The surface this binder covers runs from a helix near the target's N-terminus, across the face of several strands, to a neighbouring loop and a short helical stretch near the C-terminus. The target is a putative addiction module toxin of the RelE/StbE family from Magnetofaba australis, and the binder is a 112-residue nanobody. Every structure and binding outcome described here comes from computational prediction, and none has been measured.

Target sequence: MIVKWLDSAIADLAEIRTYIAQDNPDAASMVADRIVQITDHLKDYPNIGKTSQISNARELVIAGIPYKLVYRVTSNTVEILTVFHTSRKPNP

Starting nanobody sequence: EVQLVESGGGLVQAGGSLRLSCVASGISIDGELMAWYRQPPGNERDWVATIHRSLIEYADSVKGRFTVSRDNAKNTLYLQMNSLEPEDTATYYCWDFFGDIWGQGTLVTVSS

Folding the sequences together gives this model.
């Protein structure tokens, strides 16, 4: 399994890093590293996210930080579609 | 209050074209994750296309015929539908991912 970040998701991550770094550059790095680490975990456990409203996609709340991933699993690829702060789309 | 209002539906001959509009209020659509869905008569709602930032994805059944665009100045999402087929007959809805908001829909009927 390989991880592919769509360009829109790369832009999402860059915006998250910039937003946090305004107040806390070390926290920005820690959050970005945690997000990347969880995408490596998805290589081994691609189905741990639940079904998303986005077609053919899954959502995963990232433990320890207030962020979610939306991703898609193809034959040998985990595609990262978006990453966002949980407050933008609170779960029921 | 976030609202989405679709328009531009109607009756069109097979092979024809139609442009749908989705006007948003209460949110900016700039960079927003949004989608077009359609519900054929008597069937479930089917995904048509998704736009997030500048990235656009299409369902296989509409690739090459449908084009999504947005006009940030008018806060409007468009669906340009070309080479229409009777199987494209449906009520078309726009959807905002983060707000989980649907429009009321606009009916497209493609006659042979």
């Amino acid at each position: 399994m390989i991880v592919k970040w769509l360009d829109s998701a790369i832009a999402d991550l860059a915006e998250i890093r910039t937003y946090i770094a305004q107040d806390n550059p070390d926290a920005a790095s820690m959050v970005a590293d945690r997000i990347v680490q969880i995408t490596d975990h998805l290589k081994d456990y691609p189905n741990i996210g639940k079904t998303s409203q986005i077609s053919n996609a899954r959502e995963l709340v990232i433990a320890g930080i207030p962020y979610k991933l939306v991703y898609r699993v193809t034959s040998n690829t985990v595609e990262i579609l978006t990453v966002f702060h949980t407050s933008r789309k609170p779960n029921p | 209050e976030v609202q989405l209002v679709e328009s531009g539906g109607g009756l069109v001959q097979a092979g024809g074209s139609l442009r749908l509009s989705c006007v948003a209020s209460g949110i900016s659509i700039d960079g927003e994750l949004m989608a077009w869905y359609r519900q054929p008569p008597g069937n479930e709602r089917d995904w048509v296309a998704t736009i997030h930032r500048s990235l656009i994805e299409y369902a296989d059944s509409v690739k090459g015929r449908f084009t999504v665009s947005r006009d940030n100045a008018k806060n409007t999402l468009y669906l340009q539908m070309n080479s229409l087929e009777p199987e494209d007959t449906a009520t078309y809805y726009c959807w905002d991912f983060f707000g989980d908001i649907w429009g009321q829909g606009t009916l497209v009927t493609v006659s042979s």

Residues are numbered sequentially along each chain, without an antibody numbering scheme. Substitutions are always in the binder, and each mutant is built on and compared with the best design so far, called the reference.

In the starting complex, the binder's CDR1 sets Leu33 against target Ile54 and Thr82, while its Glu32 pairs with target Arg88. In CDR2, Arg53 forms salt bridges to target Asp12 and Glu15, and Glu57 forms one to target Arg72. CDR3 lays Phe97 and Phe98 against target Phe84, and its Trp95 meets the target loop at Gln53 and Ile54.

For the E32N/L33M/F98Y mutant, predicted affinity rises relative to the starting design, and it becomes the reference. Binder Asn32 trades the salt bridge with target Arg88 for a hydrogen bond, and Met33 keeps leucine's contacts with target Ile54 and Thr82. Binder Tyr98 still lies against target Phe84 and Arg88, but its hydroxyl allows a new hydrogen bond to Thr82. Nearby, binder His52 gains hydrogen bonds to target Asp12 and Thr82, and binder Leu55 shifts from target Leu6 to Leu81. The added polar contacts may explain the gain, though no single substitution can take the credit.

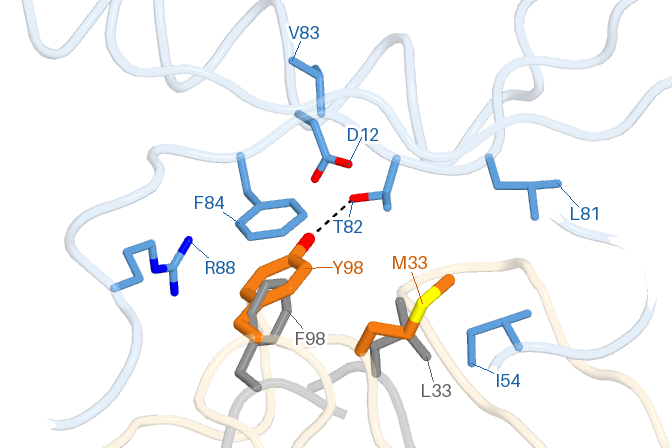
F98Y and L33M near target Ile54, Thr82, Phe84 and Arg88, with old side chains in gray, new ones in orange and target residues in blue. These views use one predicted model apiece and draw its polar contacts as dashes; the text follows the consensus of the predictions, so the two can differ.

Against the reference, L55V/E57V/I101V loses heavily on predicted affinity. The mutant has no reliable placement on the target, so only the old contacts can guide us. Binder Leu55 rests on target Leu81 and Glu57 pairs with target Arg72, whereas Ile101 only grazes target Pro90. Shortening the leucine and removing the charge are the likelier causes.

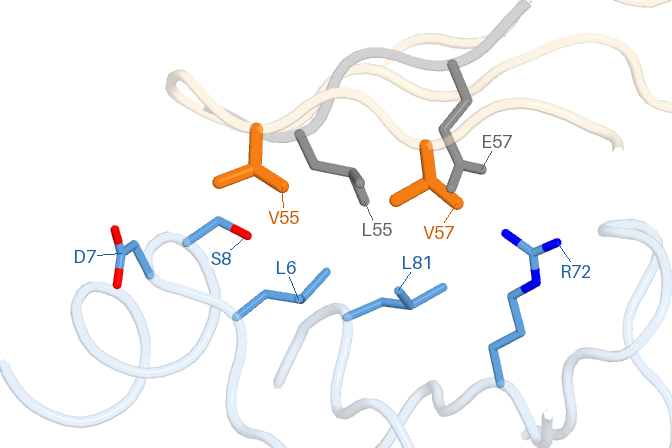
L55V and E57V, with target Leu6, Ser8, Arg72 and Leu81.

G31K/R53Q/F97L likely loses on binding by a wide margin. Again the prediction settles on no trustworthy complex. Glutamine lacks the charge that binder Arg53 offers target Asp12 and Glu15, and leucine is smaller than the Phe97 ring, which spans target Ile54, Glu59, Val70 and Phe84. Lysine at binder position 31 also brings a positive charge toward target Arg88. Any of these could contribute.

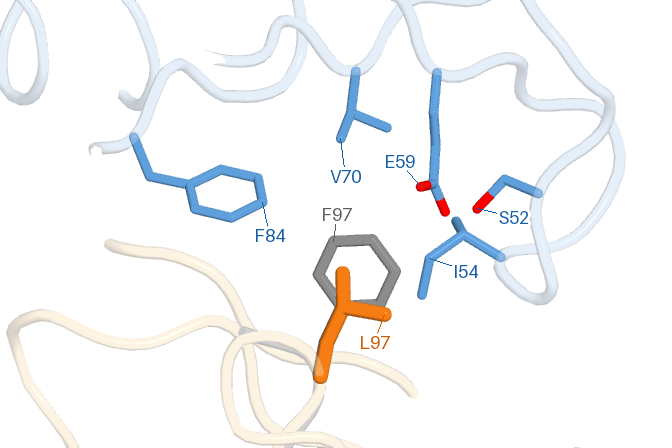
F97L laid onto the earlier design's pose, with target Ile54, Glu59, Val70 and Phe84.

Adding G31Y/E57Q/W95S to the binder should make binding much weaker. Tyrosine puts a large ring where binder Gly31 just brushes target Arg88, Gln57 cannot form a salt bridge with target Arg72, and serine removes the Trp95 ring from target Gln53. With no dependable model of the complex, these effects cannot be separated.

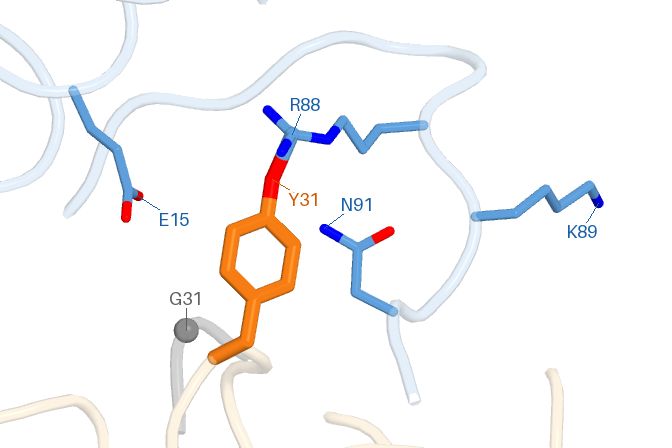
G31Y, with target Glu15, Arg88, Lys89 and Asn91.

The binder bearing R53A is predicted to engage the target far less tightly than the reference does. This substitution alone is enough to leave the binding mode unresolved. Binder Arg53 lies along Ser8 and Ala11 of the target helix and ends at the carboxylates of Asp12 and Glu15. Alanine has neither the reach nor the charge, which suggests that the arginine anchors this side of the interface.

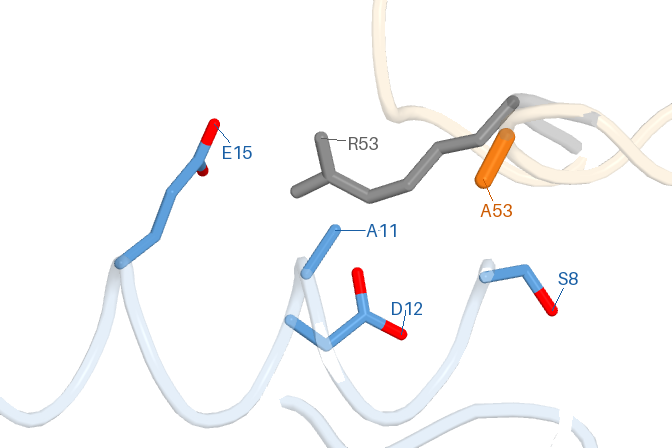
R53A laid onto the earlier design's pose, with target Ser8, Ala11, Asp12 and Glu15.

For the R53F/Y98W/D100Y mutant, expected affinity falls sharply. No convincing complex emerges. Phenylalanine restores bulk at binder position 53 but offers the acidic helix no charge, and tryptophan lacks the Tyr98 hydroxyl for target Thr82. Binder Asp100 only skims target Gln53 and Pro90. Losing the arginine could suffice, so we learn little about the other substitutions.

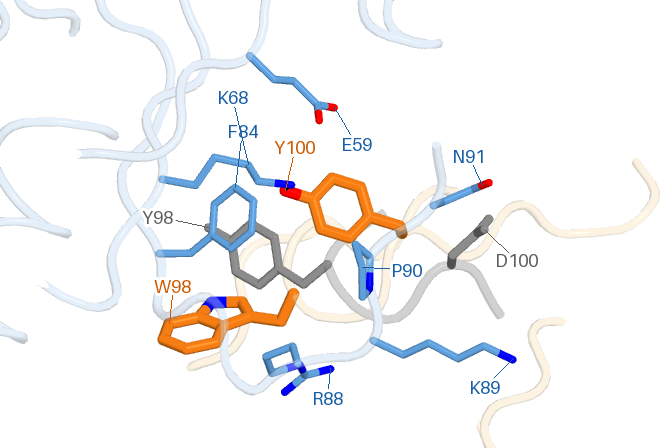
Y98W and D100Y, with target Phe84, Arg88, Lys89 and Pro90.

Against the reference, R53K/E57R/F97P loses badly on computed affinity. Its position on the target is also uncertain. Lysine keeps the charge of binder Arg53, but binder Arg57 would face target Arg72 with a like charge, and proline removes the Phe97 ring while constraining the CDR3 backbone. In such company, we cannot tell whether lysine could stand in for arginine.

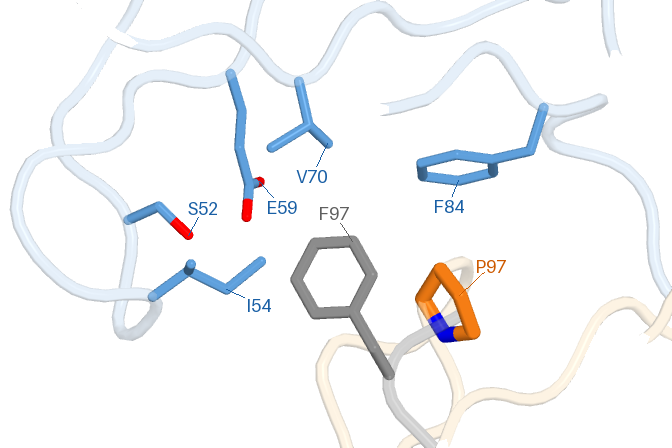
F97P, with target Ile54, Glu59, Val70 and Phe84.

T50F/F97L/Y98G likely loses on binding, by a clear but not drastic margin. Binder Phe50 makes fuller contact with target Ile54 than threonine did, and Leu97 keeps target Ile54, Val70 and Phe84 while losing Glu59. Binder Gly98 gives up target Thr82 and Arg88 and hardly reaches Phe84. Stripping aromatic cover from this face of the target probably costs more than the new ring returns.

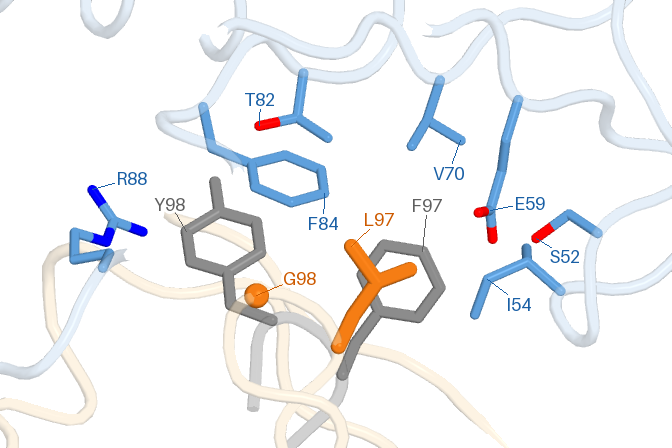
F97L and Y98G, with target Ile54, Val70, Thr82, Phe84 and Arg88.

Adding W95Q should make binding much tighter, and this mutant becomes the reference, carrying E32N/L33M/F98Y with it. Binder Trp95 lay against target Gln53, whereas the glutamine only brushes Ile54, so the gains appear elsewhere. Binder Ala35 and Trp47 now meet target Ile54, and binder Arg45 makes a backbone hydrogen bond with target Gln53, while the bond from binder Tyr37 to that residue is lost. A plausible reading is that the bulky indole kept the target loop from settling against the nanobody. Serine here accompanied a large predicted loss, but alongside other substitutions, so whether any smaller residue would serve remains open.

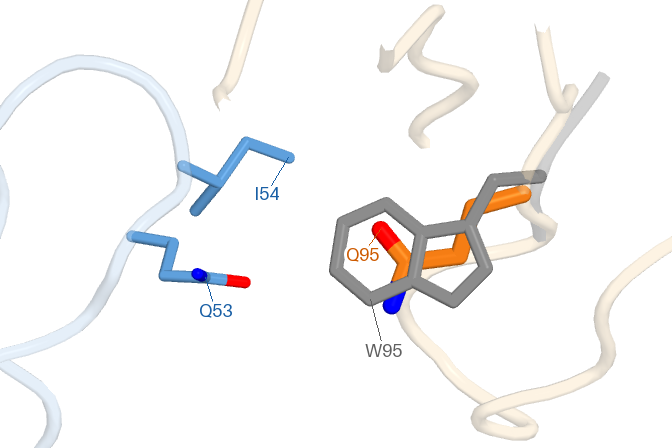
W95Q, with target Gln53 and Ile54.

The binder bearing M33D/R53M/L55Q is expected to engage the target far less tightly than the new reference does. It finds no credible docking arrangement. Aspartate puts a charge where binder Met33 touches target Ile54 and Thr82, and glutamine puts a polar group beside target Leu81. Methionine at binder position 53 is long but cannot form salt bridges. Each substitution appears mismatched to its surroundings.

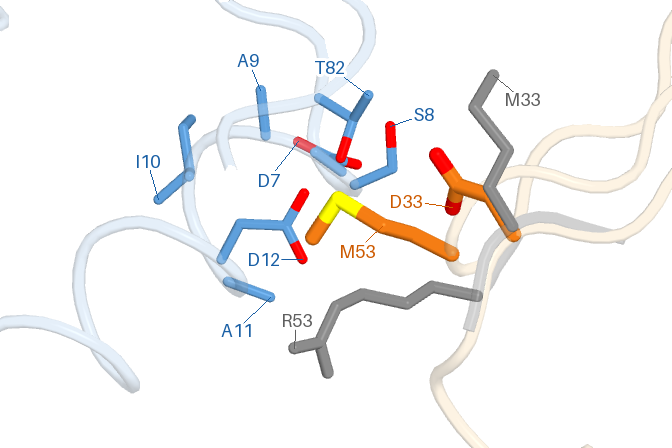
M33D and R53M laid onto the earlier design's pose, with target Ser8, Ala11, Asp12 and Thr82.

For the R53E/F97L/Y98F mutant, predicted affinity drops steeply. The complex cannot be modelled with confidence. Binder Glu53 would present a negative charge to target Asp12 and Glu15, turning attraction into repulsion. The other substitutions shrink the binder's side chain beside target Val70 and Phe84 and delete its hydroxyl for target Thr82, which may compound the loss.

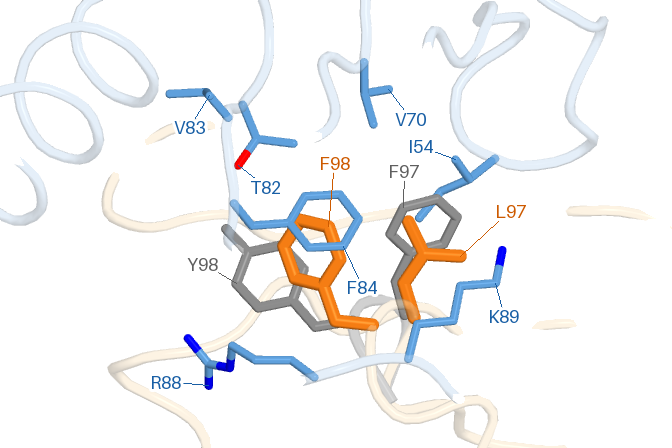
Y98F and F97L, with target Ile54, Val70, Thr82, Phe84 and Arg88.

Against the reference, A35K/F97L/Y98L loses a great deal of predicted affinity. Here too the binding geometry is undetermined. Binder Ala35 sits directly against target Ile54, where a long, charged lysine is probably hard to accommodate. The leucines meanwhile replace both binder rings that cover target Phe84.

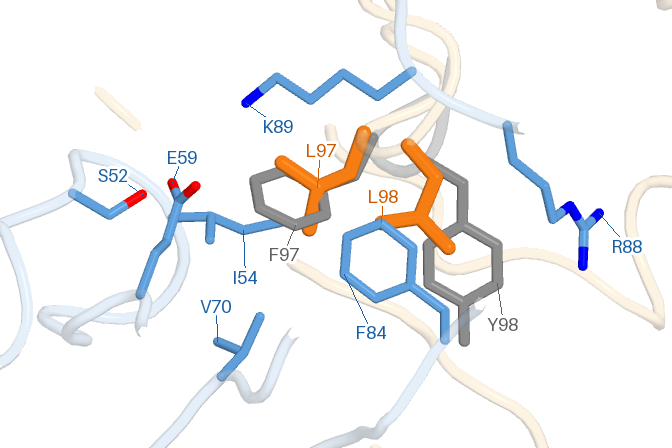
Y98L and F97L, with target Ile54, Val70, Phe84 and Arg88.

E57L/F97L/Y98F likely loses on binding, and substantially. Binder Glu57, which in this reference bonds to target Ser55 as well as Arg72, gives way to a leucine with only glancing contacts. Binder Leu97 scarcely reaches target Glu59 and Val70, and Phe98 keeps target Phe84 but loses Thr82 and Arg88. Binder Met33 and Ala35 also part from target Ile54. Although each new side chain is hydrophobic, together they seem to loosen the interface.

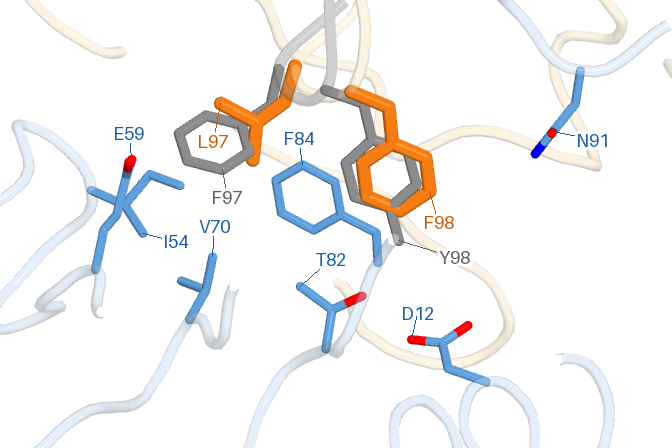
Y98F and F97L, with target Ile54, Glu59, Val70, Thr82 and Phe84.

Adding S54R/F97I/Y98G should weaken binding greatly. Binder Ser54 lightly touches target Asp7 and Ser8, and arginine finds no lasting partner in its place. Binder Ile97 retains only target Ile54, and Gly98 is left with a faint contact to Phe84. Binder Met33 and Ala35 again lose target Ile54. The missing rings offer the simplest explanation.

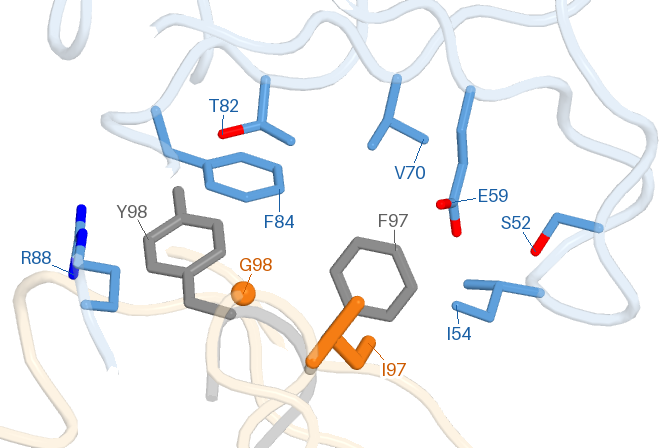
F97I and Y98G, with target Ile54, Val70, Thr82, Phe84 and Arg88.

The binder bearing F97L alone is predicted to engage the target much less tightly than the reference does. Leucine keeps target Ile54 but loses Glu59, Val70 and Phe84, and the contacts that binder Ala35, Arg45 and Trp47 gained with W95Q disappear. The broad ring seems to bridge the target's loop and strands better than a branched side chain can. Leucine kept more contacts and cost less within T50F/F97L/Y98G, on the earlier reference, so the penalty probably depends on its neighbours.

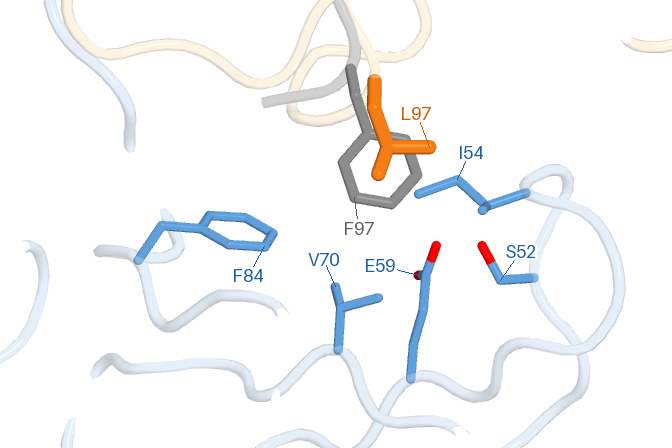
F97L, with target Ser52, Ile54, Glu59, Val70 and Phe84.

For the L55S mutant, computed affinity falls a long way. Binder Ser55 exchanges the nonpolar contact with target Leu81 for a hydrogen bond to target Ser8. Further hydrogen bonds appear, from binder Arg53 to the backbone of target Ser8 and from binder Gln95 to target Gln53, yet binder Met33, Ala35 and Arg45 lose their hold on the target loop. New hydrogen bonds apparently do not repay the lost packing.

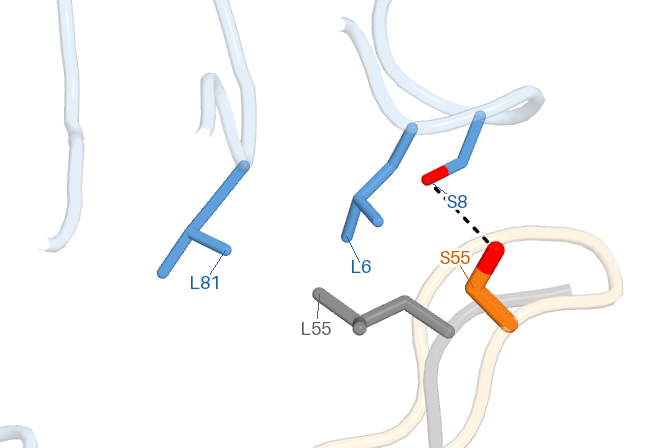
L55S, with target Leu6, Ser8 and Leu81.

Against the reference, E57I loses markedly on predicted affinity. Isoleucine still touches target Arg72 but can make neither the salt bridge nor the hydrogen bond to target Ser55. Binder Tyr37 gains a hydrogen bond to target Gln53, while binder Met33, Ala35 and Arg45 again let go of the loop. The carboxylate therefore seems to matter, which fits the losses predicted for every mutant that replaces it.

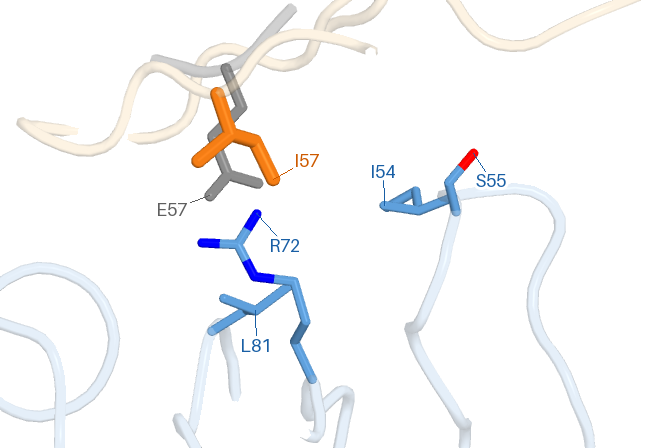
E57I, with target Ile54, Ser55, Arg72 and Leu81.

The best design overall is E32N/L33M/W95Q/F98Y. It is predicted to bind far better than the starting nanobody, and its interface is modelled with confidence.

Final nanobody sequence: EVQLVESGGGLVQAGGSLRLSCVASGISIDGNMMAWYRQPPGNERDWVATIHRSLIEYADSVKGRFTVSRDNAKNTLYLQMNSLEPEDTATYYCQDFYGDIWGQGTLVTVSS

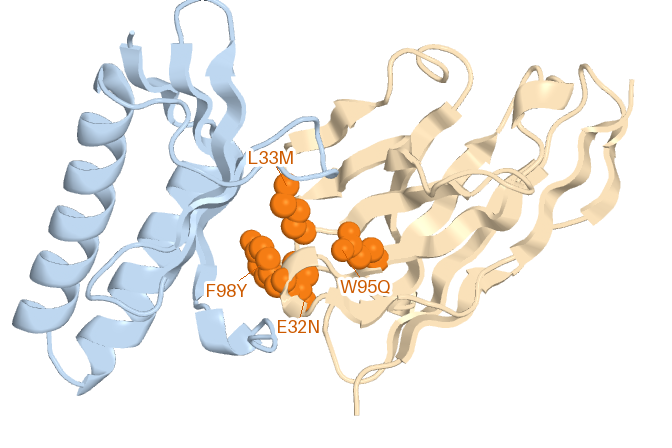
The whole final complex, with the target in pale blue, the binder in pale orange and side chains that differ from the start as orange spheres.

For this target, the predictions favor charged partners for its charged patches and close nonpolar packing between them. Single substitutions give the firmest support to arginine at binder position 53 for target Asp12 and Glu15, glutamate at 57 for target Arg72 and Ser55, leucine at 55 for target Leu81, and phenylalanine at 97 for the patch around target Val70 and Phe84. They also favor glutamine over tryptophan at binder position 95, apparently letting target Ile54 nestle among binder Met33, Ala35, Trp47 and Thr50. Tyrosine at binder position 98 suits target Thr82, Phe84 and Arg88, though it, Met33 and Asn32 are supported only as a group. The changes to avoid are neutralising or reversing the charges at binder positions 53 and 57, shrinking the CDR3 rings at 97 and 98, trading the Leu55 contact for a polar one and, more tentatively, placing a charge beside target Ile54.